# Supplementary Note: Binder Contacts on the Helical Face of an HD Domain-Containing Protein

## The target surface

The binder covers a mostly helical face of an HD domain-containing protein from Bacillota. Isoleucines, leucines, methionines and a phenylalanine make the centre of this face greasy. Polar and charged side chains fringe it, and a nearby loop offers a valine and a proline. None of the effects described here has been tested in the laboratory; structures and outcomes alike are computed.

Target sequence: MNIKQAISYAARKHDGQKRKVDDVPYISHPFQVGMLLLQHGHKEEVVIAGLLHDVVEDTDGTLDEIEAMFGKEVASLVSYASEPDKSLSWEERKKHTIETIKTASVGAKLVVCADKIDNLSSLLQNEKELGESMWDSFKRDKSAQQWYYSNIYRSLTFGLKENEHPKLFDDFKKMLDIFV

The binder is a 65-residue helical minibinder.

Starting binder sequence: DDNSSSTADKILEMMEALVDVLADEPADVLDQLEEWFKYYRERSGIDEEKFQEVMERLAALMKQK

The two are predicted to dock like this:
């Protein structure tokens, strides 16, 4: 099955990478993103793109490999999740992402939304466990993250009527309301 | 993929695949998977017997640590 192949491929590409807090293999993040999309009933290409969304950005994996293994739609969705230039400042990269998402397909917006839900869940849990001192270890304060996540939501909903919002966007908004 | 039987089966297949790729990890990592899988089971219609087989596999792997 393509989903099993995607998990195996992502695990090989992320091998040796760990999540910071509990030193868990990095595959845990893309797995949770893919599972969230699957449980919300999204189609296989969107689920696979969620599983692979950090492969190009964080590993030696390429869009050509992803297209060959999983097809053009998956590769296209992953390309929207990847930031193009790591030499740019944090602010410039996030502004680029915010603009790109505005006109992205609904499938790409779903992948980004699921990614932000998992990331925000981690931020909220870390703040709960460590308190406001968690932010002392970052070069950028909480308000910069609040700015970024708020603008992601605005870009996700850009050009969509309220009755067109996928349930996943409403789930993200509820978390965002806690964070902002 | 609109096949509804496929969704529950895909959730189980994802769980099995994750166990496959993380089988050699320490017991505390595998224990975390157990917690996640219980959470995901609550939001899905997966076959209870098949889910228990996955959980028994995790338990066996943890005992070998």
């Amino acid at each position: 099955m393509n989903i099993k192949q995607a998990i195996s491929y992502a695990a090989r590409k992320h091998d040796g990478q760990k999540r910071k807090v509990d030193d868990v293999p990095y595959i845990s993040h893309p797995f949770q993103v893919g599972m969230l999309l699957l449980q919300h009933g999204h189609k296989e290409e969107v689920v696979i793109a969620g599983l692979l969304h950090d492969v190009v950005e964080d590993t030696d994996g390429t869009l050509d490999e992803i297209e060959a293994m999983f097809g053009k739609e998956v590769a296209s969705l992953v390309s929207y999740a990847s930031e193009p230039d790591k030499s740019l400042s944090w602010e410039e990269r996030k502004k680029h992402t915010i603009e790109t998402i505005k006109t992205a397909s609904v499938g790409a917006k779903l992948v980004v939304c699921a990614d932000k839900i998992d990331n925000l869940s981690s931020l909220l849990q870390n703040e709960k466990e460590l308190g406001e001192s968690m932010w002392d270890s970052f070069k950028r304060d909480k308000s910069a993250q609040q700015w970024y996540y708020s603008n992601i939501y605005r870009s996700l909903t850009f050009g969509l009527k309220e009755n067109e919002h996928p349930k996943l966007f409403d789930d993200f908004k509820k978390m965002l309301d806690i964070f902002v | 993929d609109d096949n509804s039987s496929s969704t529950a089966d895909k959730i189980l297949e994802m769980m099995e695949a994750l166990v496959d790729v993380l089988a050699d990890e320490p017991a505390d990592v595998l224990d975390q998977l157990e917690e996640w899988f219980k959470y995901y089971r609550e939001r899905s219609g997966i076959d209870e017997e098949k889910f228990q087989e996955v959980m028994e596999r995790l338990a066996a792997l943890m005992k070998q640590k």

In the starting model, helix 1 of the binder supplies most of the greasy contact. Its M14 lies against the target's I3, I7, F31, M35 and L38, and its L18 against the target's I27 and F31. Binder helix 2 adds F37 on the target's F31 and Y40 on F31 and M35. Between the helices, binder E25 rests on the target's P25. Each variant below is compared with the reference, meaning the best design so far. Substitutions made together share their outcome.

## The N-terminal end of helix 1 and the outer face of helix 2

The first variant carries T7R/W36K. In the reference, binder T7 packs against the target's L38, and binder W36 covers the target's S28 and Q32. After T7R/W36K, the predicted affinity for the target is higher, and the variant becomes the reference. R7 keeps L38, while K36 only grazes Q32. Binder Y40 now packs on Q32 and hydrogen-bonds to it. That new polar contact may offset the lost indole surface, though the two substitutions are not separated.

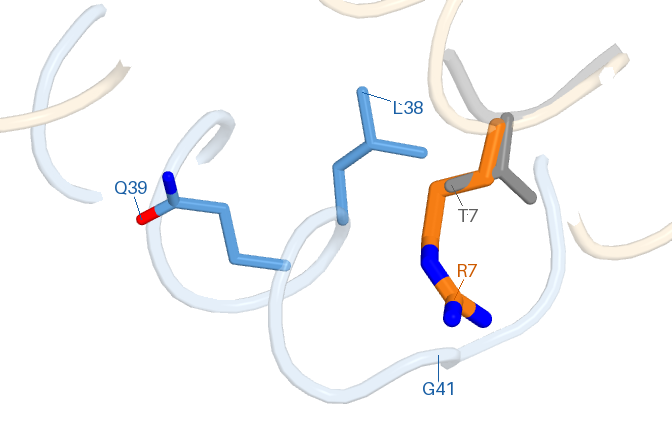
Close-up of T7R near target residues L38, Q39 and G41, with the old side chain gray, the new one orange and the target's residues blue. Only one of the repeated predictions is pictured each time, with dashes for its possible hydrogen bonds; some don't hold up in repeat predictions, and the text doesn't count them.

The next variant is K10Y/E13L/F37V/V54L. Binder K10 packs on the target's I3 and L38 and forms a salt bridge with E44. The E13 side chain hydrogen-bonds to the backbone of the target's M1 and packs on K4. F37 covers F31, and V54 has no steady contact. The predicted binding change is essentially none, so the reference stays. The pose shifts: Y10 packs on I3 and K4, L13 keeps K4, and V37 loses the target altogether. Binder M15 gains M35 as M14 leaves I3 and G34. The gains and losses may simply balance.

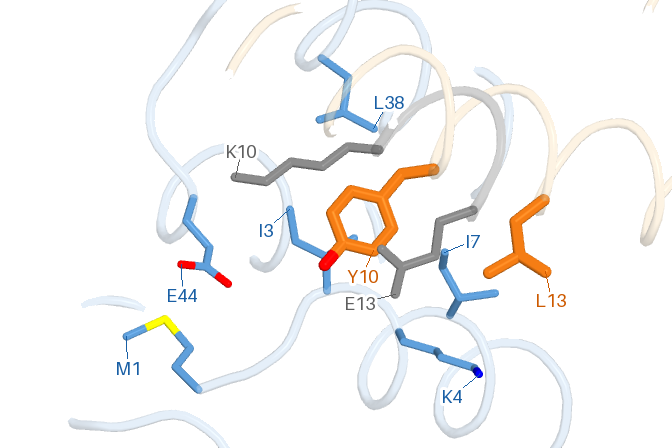
Close-up of K10Y and E13L with target residues M1, I3, K4, I7, L38 and E44.

## The inter-helix loop and the start of helix 2

E13F/E25F places two phenylalanines where the reference has acids: E13 at the target's M1 and K4, and loop residue E25 on the target's P25. From what the model says, E13F/E25F likely diminishes binding, and the reference is kept. F13 packs on M1, while F25 leaves P25 for the target's A11 and I27. Binder M14 gains L51 but loses F31, and K10 loses its salt bridge with E44. M14's retreat from a large aromatic partner is a plausible cost, but neither substitution is isolated.

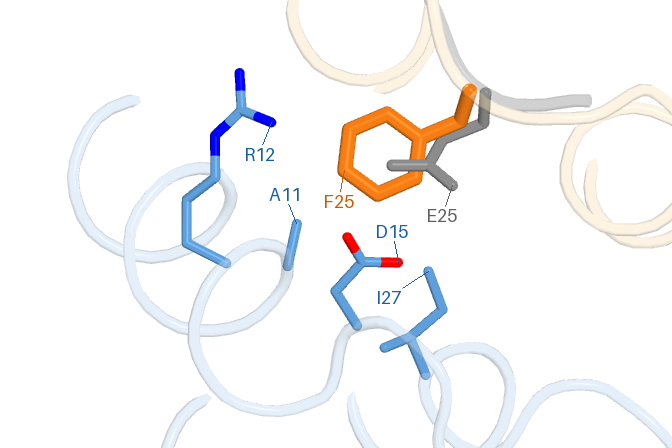
Close-up of E25F near target residues A11, R12, D15 and I27, with the old binder laid onto the new pose.

S6R/E13L/Q32R/G45F spans both helices and a loop. In the reference, binder S6 and G45 have no steady target contact, E13 holds the target's M1 and K4, and Q32 only brushes V24. Carrying S6R/E13L/Q32R/G45F, the binder is predicted to form a stronger interaction than the reference does, and it takes over that role. R32 now packs on V24, L13 makes light contact with K4, and R6 and F45 still find no steady partner. The longer side chain at position 32 probably helps by reaching V24, although the contacts leave much of the gain unexplained.

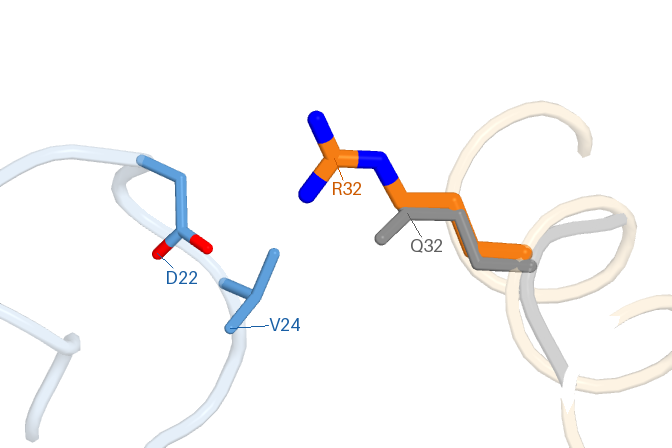
Close-up of Q32R with target residues D22 and V24.

## Helix 2 over F31, Q32 and M35

K36M/F37V/Y40F/S44G alters the helix 2 face and the loop after it. Binder K36 grazes the target's Q32, F37 covers F31, and S44 hydrogen-bonds to Q39. Y40 packs on F31, Q32 and M35, and its backbone hydrogen-bonds to Q39. After K36M/F37V/Y40F/S44G, the binder is predicted to bind far more loosely; the reference stands. In a shifted pose, M36 packs on S28 and F40 keeps its three packing partners, but V37 and G44 have no steady contact. Losing S44's hydrogen bond may contribute, though four substitutions change at once.

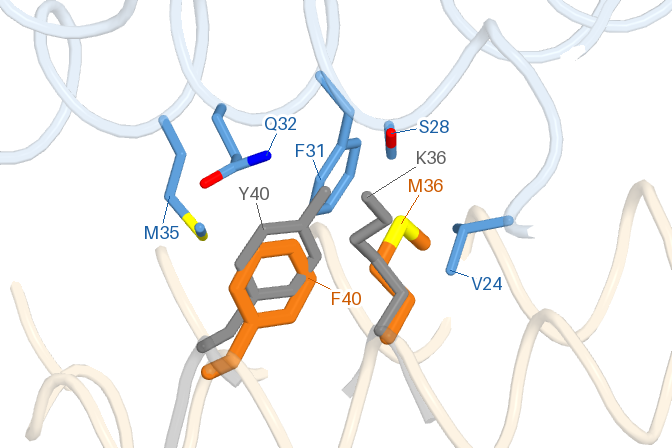
Close-up of Y40F and K36M near target residues V24, S28, F31, Q32 and M35, with the old binder laid onto the new pose.

L18K/R32S/K36Y/Y40K again touches helix 2, along with binder L18, which sits on the target's I27 and F31. R32 packs on V24, K36 lies lightly against Q32, and Y40 spans F31, Q32 and M35. After L18K/R32S/K36Y/Y40K, the predicted affinity is much lower, and the reference remains. The model cannot place this variant reliably, so no new contacts can be read. Setting a charged lysine against greasy I27 and F31 is a likely problem, but the group is not resolved into its parts.

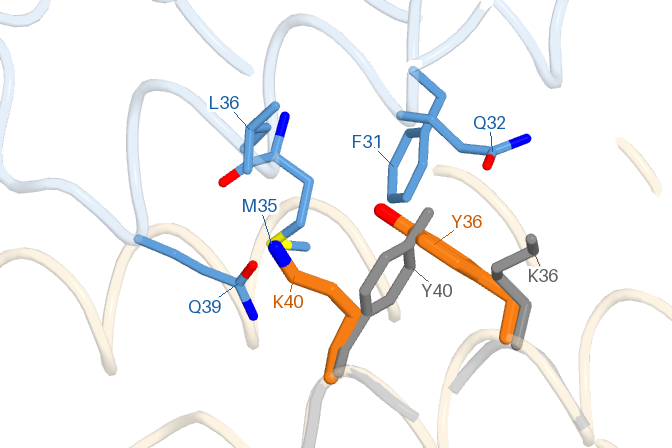
Close-up of Y40K and K36Y near target residues F31, Q32, M35, L36 and Q39, with the variant laid onto the reference's pose.

L13Y/Y40V pairs one position on each helix. Binder L13 is only lightly in touch with the target's K4, whereas Y40 packs on F31, Q32 and M35 and hydrogen-bonds to Q39 through its backbone. The predicted binding change is a large decrease, so the reference is retained. Y13 packs more fully on K4, but V40 keeps only M35, and the salt bridge between binder K10 and target E44 disappears. Valine is smaller than tyrosine and has no ring, which probably explains the contacts lost at position 40.

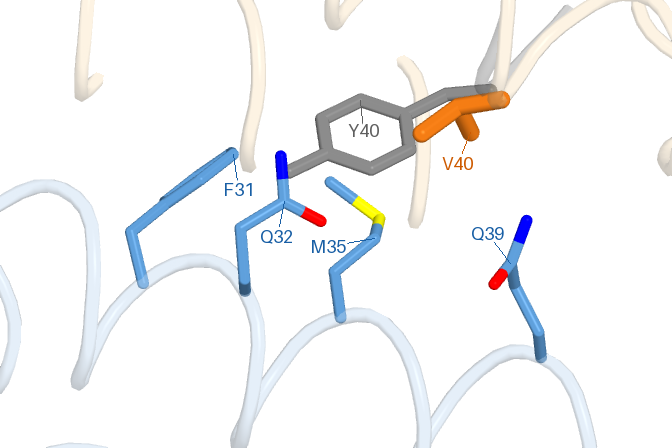
Close-up of Y40V with target residues F31, Q32, M35 and Q39.

## The greasy face of helix 1

M15F/R43L changes two residues at the edge of the contact. Binder M15 lightly meets the target's F31 and M35, and R43 does the same with Q39. From what the model says, M15F/R43L likely diminishes binding strongly, and the reference is unchanged. Yet F15 packs on both F31 and M35, and the backbone of L43 hydrogen-bonds to Q39. These contacts look fuller than before and do not explain the loss.

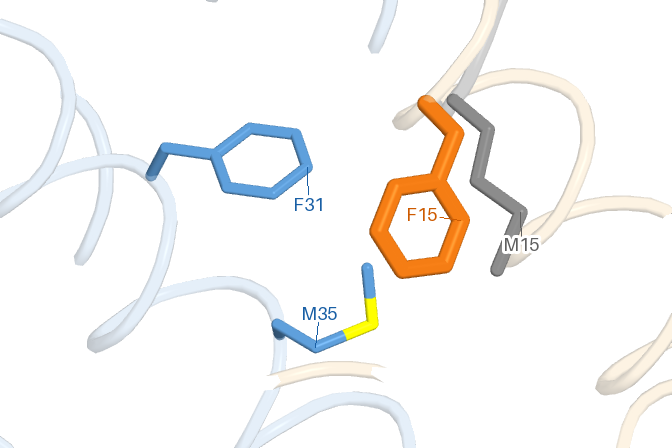
Close-up of M15F with target residues F31 and M35.

M14Y/M15I/L18E/S44G reworks the helix 1 core. Binder M14 reaches the target's I3, I7, F31, G34, M35 and L38; M15 skims F31 and M35; L18 covers I27 and F31; and S44 hydrogen-bonds to Q39. Carrying M14Y/M15I/L18E/S44G, the binder is predicted to interact more weakly than the reference, which stays in place. Y14 keeps its packing, adds L51, and hydrogen-bonds to the backbone of F31 and M35. E18, however, loses I27, and binder F37 and Y40 come away from F31. A charged glutamate is probably a poor match for this greasy patch, whatever Y14 gains.

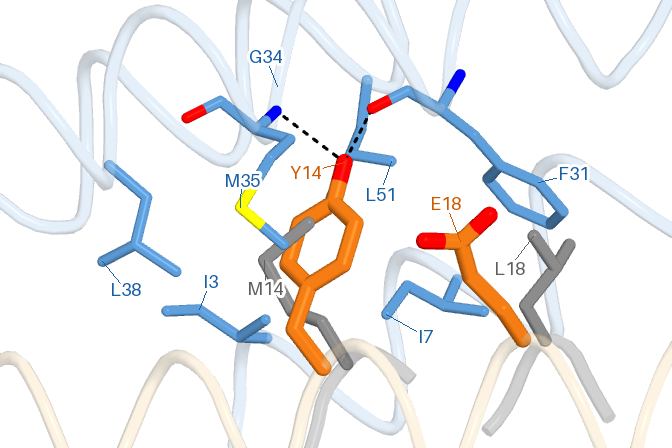
Close-up of M14Y and L18E with target residues I3, I7, F31, G34, M35, L38 and L51.

L18H/L22F changes neighbouring turns of helix 1, where binder L18 packs on the target's I27 and F31, and L22 on P25 and I27. After L18H/L22F, the binder is predicted to bind much more loosely, and the reference holds. F22 keeps both partners and adds S28. H18 leaves I27 for M35, while binder F37 loses F31 and R32 loses V24. The more polar histidine likely suits I27 less well than leucine does, but the pair is not separated.

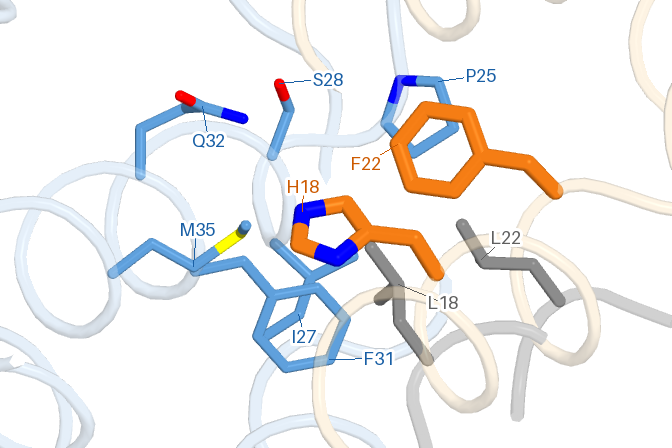
Close-up of L18H and L22F with target residues P25, I27, S28, F31, Q32 and M35.

I11N/L18E/L22Q/V29F alters four greasy contacts. Binder I11 packs on the target's M35 and L38, L18 on I27 and F31, L22 on P25 and I27, and V29 on P25. After I11N/L18E/L22Q/V29F, the predicted affinity is far lower, so the reference is kept. No trustworthy placement emerges from the model, and the new contacts remain unknown. Three of the substitutions put polar or charged groups where the target is mainly greasy, a likely cause of the collapse.

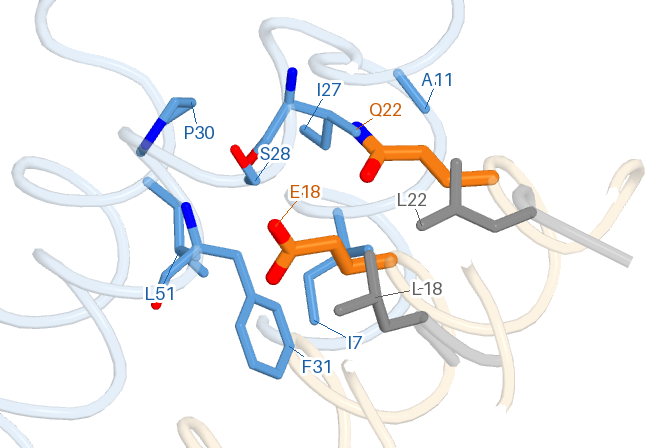
Close-up of L18E and L22Q near target residues I7, A11, I27, S28, P30, F31 and L51, with the variant laid onto the reference's pose.

R7L/M14L/E25K/V29I begins from binder R7 on the target's L38, Q39 and G41, M14 on its six-residue patch, and both E25 and V29 on P25. The predicted binding change is a steep decrease; the reference does not move. L7 retains only L38. L14 gains L51 but gives up I3, G34 and L38. K25 forms a salt bridge with the target's D15, and I29 stays on P25. Reduced coverage by positions 7 and 14 probably outweighs the new salt bridge, with the shares unknown.

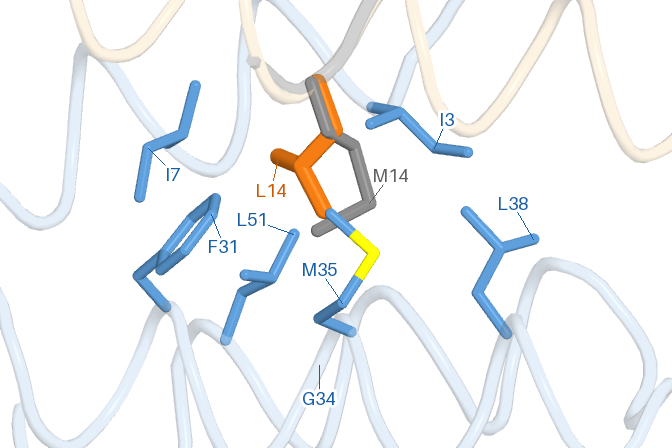
Close-up of M14L with target residues I3, I7, F31, G34, M35, L38 and L51.

## Position 13, the loop and position 10

L13A/E25D shortens two side chains: binder L13, lightly touching the target's K4, and E25, resting on P25. From what the model says, L13A/E25D likely weakens binding greatly, and the reference is retained. Its pose is too uncertain for contacts to be read. Both replacements have less reach, which may matter, but the size of the drop is not explained by the modest contacts they replace.

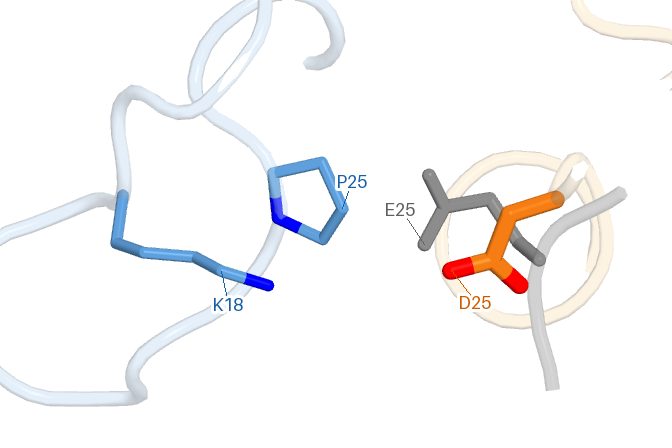
Close-up of E25D with target residues K18 and P25.

K10L/R32L removes two positive charges. Binder K10 packs on the target's I3 and L38 and pairs with E44, while R32 packs on V24. Carrying K10L/R32L, the binder is predicted to match the reference closely, so the reference is not replaced. L10 packs on I3, L38 and E44, and L32 remains on V24. Greasy packing probably makes up for the missing salt bridge.

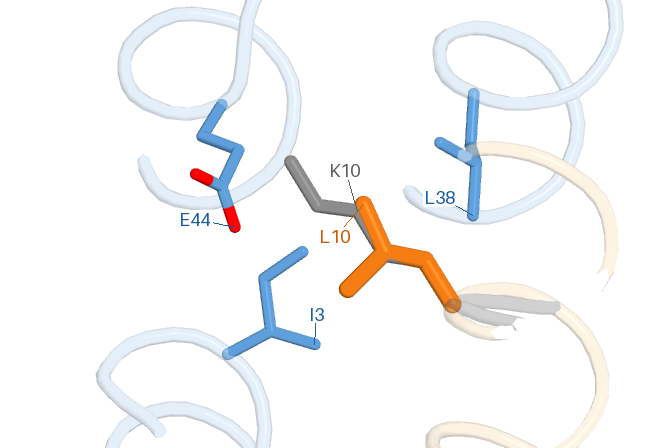
Close-up of K10L with target residues I3, L38 and E44.

## Both helices and the loop edge

K10L/L22F/V29H/Y40F acts on both helices. Binder K10 holds the target's I3, L38 and E44; L22 packs on P25 and I27; V29 on P25; and Y40 on F31, Q32 and M35, with its backbone bonded to Q39. After K10L/L22F/V29H/Y40F, the binder is predicted to bind tighter and becomes the reference. The pose shifts. L10 packs on I3, K4 and L38, F22 on V24, P25 and S28, and F40 on M35 and L36. The H29 side chain hydrogen-bonds to the backbone of D22 and packs on V24. This added polar contact may help, but credit belongs to the group.

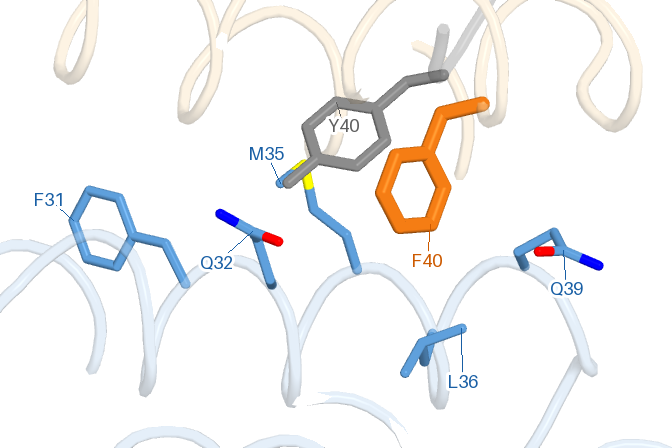
Close-up of Y40F with target residues F31, Q32, M35, L36 and Q39.

S4A/H29N/K36M/K65Q includes two positions, S4 and K65, without steady target contact. In the reference, the binder's H29 side chain bonds to the backbone of the target's D22 and packs on V24. K36 now hydrogen-bonds to Q32 and S121 and forms a salt bridge with D118. After S4A/H29N/K36M/K65Q, the predicted affinity is far lower, and the reference stays. N29 bonds to the backbone of D23 instead and keeps V24. M36 packs on F31 and Q32, while binder E25 leaves P25 and sits near the like-charged D15. Methionine cannot replace lysine's charge beside D118, a probable major cost.

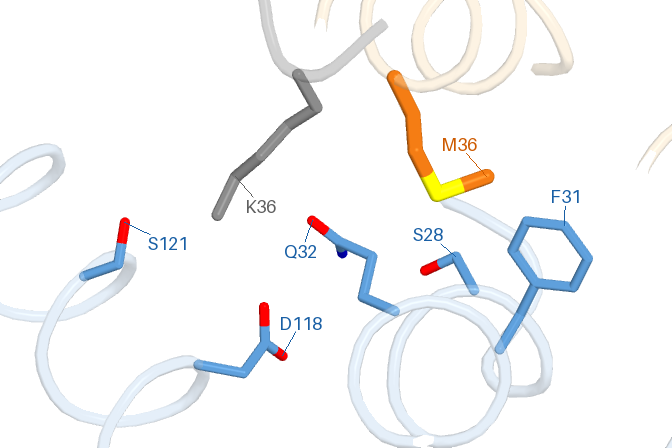
Close-up of K36M with target residues S28, F31, Q32, D118 and S121.

## The assembled interface

The best design is the reference carrying S6R/T7R/K10L/E13L/L22F/V29H/Q32R/W36K/Y40F/G45F relative to the start. It is predicted to bind far more strongly than the starting binder.

Best binder sequence: DDNSSRRADLILLMMEALVDVFADEPADHLDRLEEKFKYFRERSFIDEEKFQEVMERLAALMKQK

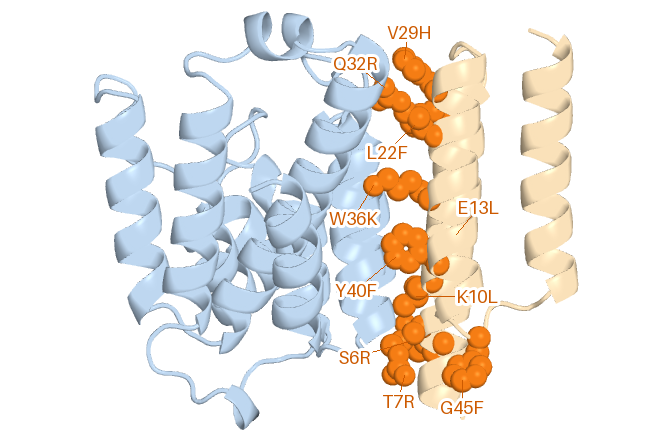
The whole final complex, with the target pale blue, the binder pale orange and the side chains that differ from the start shown as orange spheres.

## What this target wants from a binder

The predictions favor a greasy stripe along binder helix 1. Positions 10, 11, 14, 18 and 22 face the target's I3, I7, I27, F31, M35 and L38 and the nearby loop. Leucine is the safest choice at 18: lysine, glutamate and histidine all appear in weaker variants. Methionine is favored at 14 over tyrosine or leucine, and at 15 over phenylalanine or isoleucine, though always in combinations. Position 10 tolerates lysine, tyrosine or leucine. Phenylalanine at 22 appears in both a weaker and a stronger variant, so its value depends on its companions.

On helix 2, position 40 favors an aromatic ring over valine or lysine; phenylalanine has mixed results there. Lysine suits position 36, near the target's D118, better than methionine in the combinations tried. Position 32 accepts arginine or leucine, both able to pack on V24. In the best model, R32 also pairs with the target's D22 and E129. Histidine at 29 can hold the loop backbone.

The predictions also favor keeping glutamate at 25, since phenylalanine, lysine and aspartate all accompany losses. Leucine at 13 fares better than tyrosine or alanine, again in combinations. What to avoid is charge against the greasy centre, lost aromatic cover at 40, and the assumption that more contacts always mean tighter predicted binding.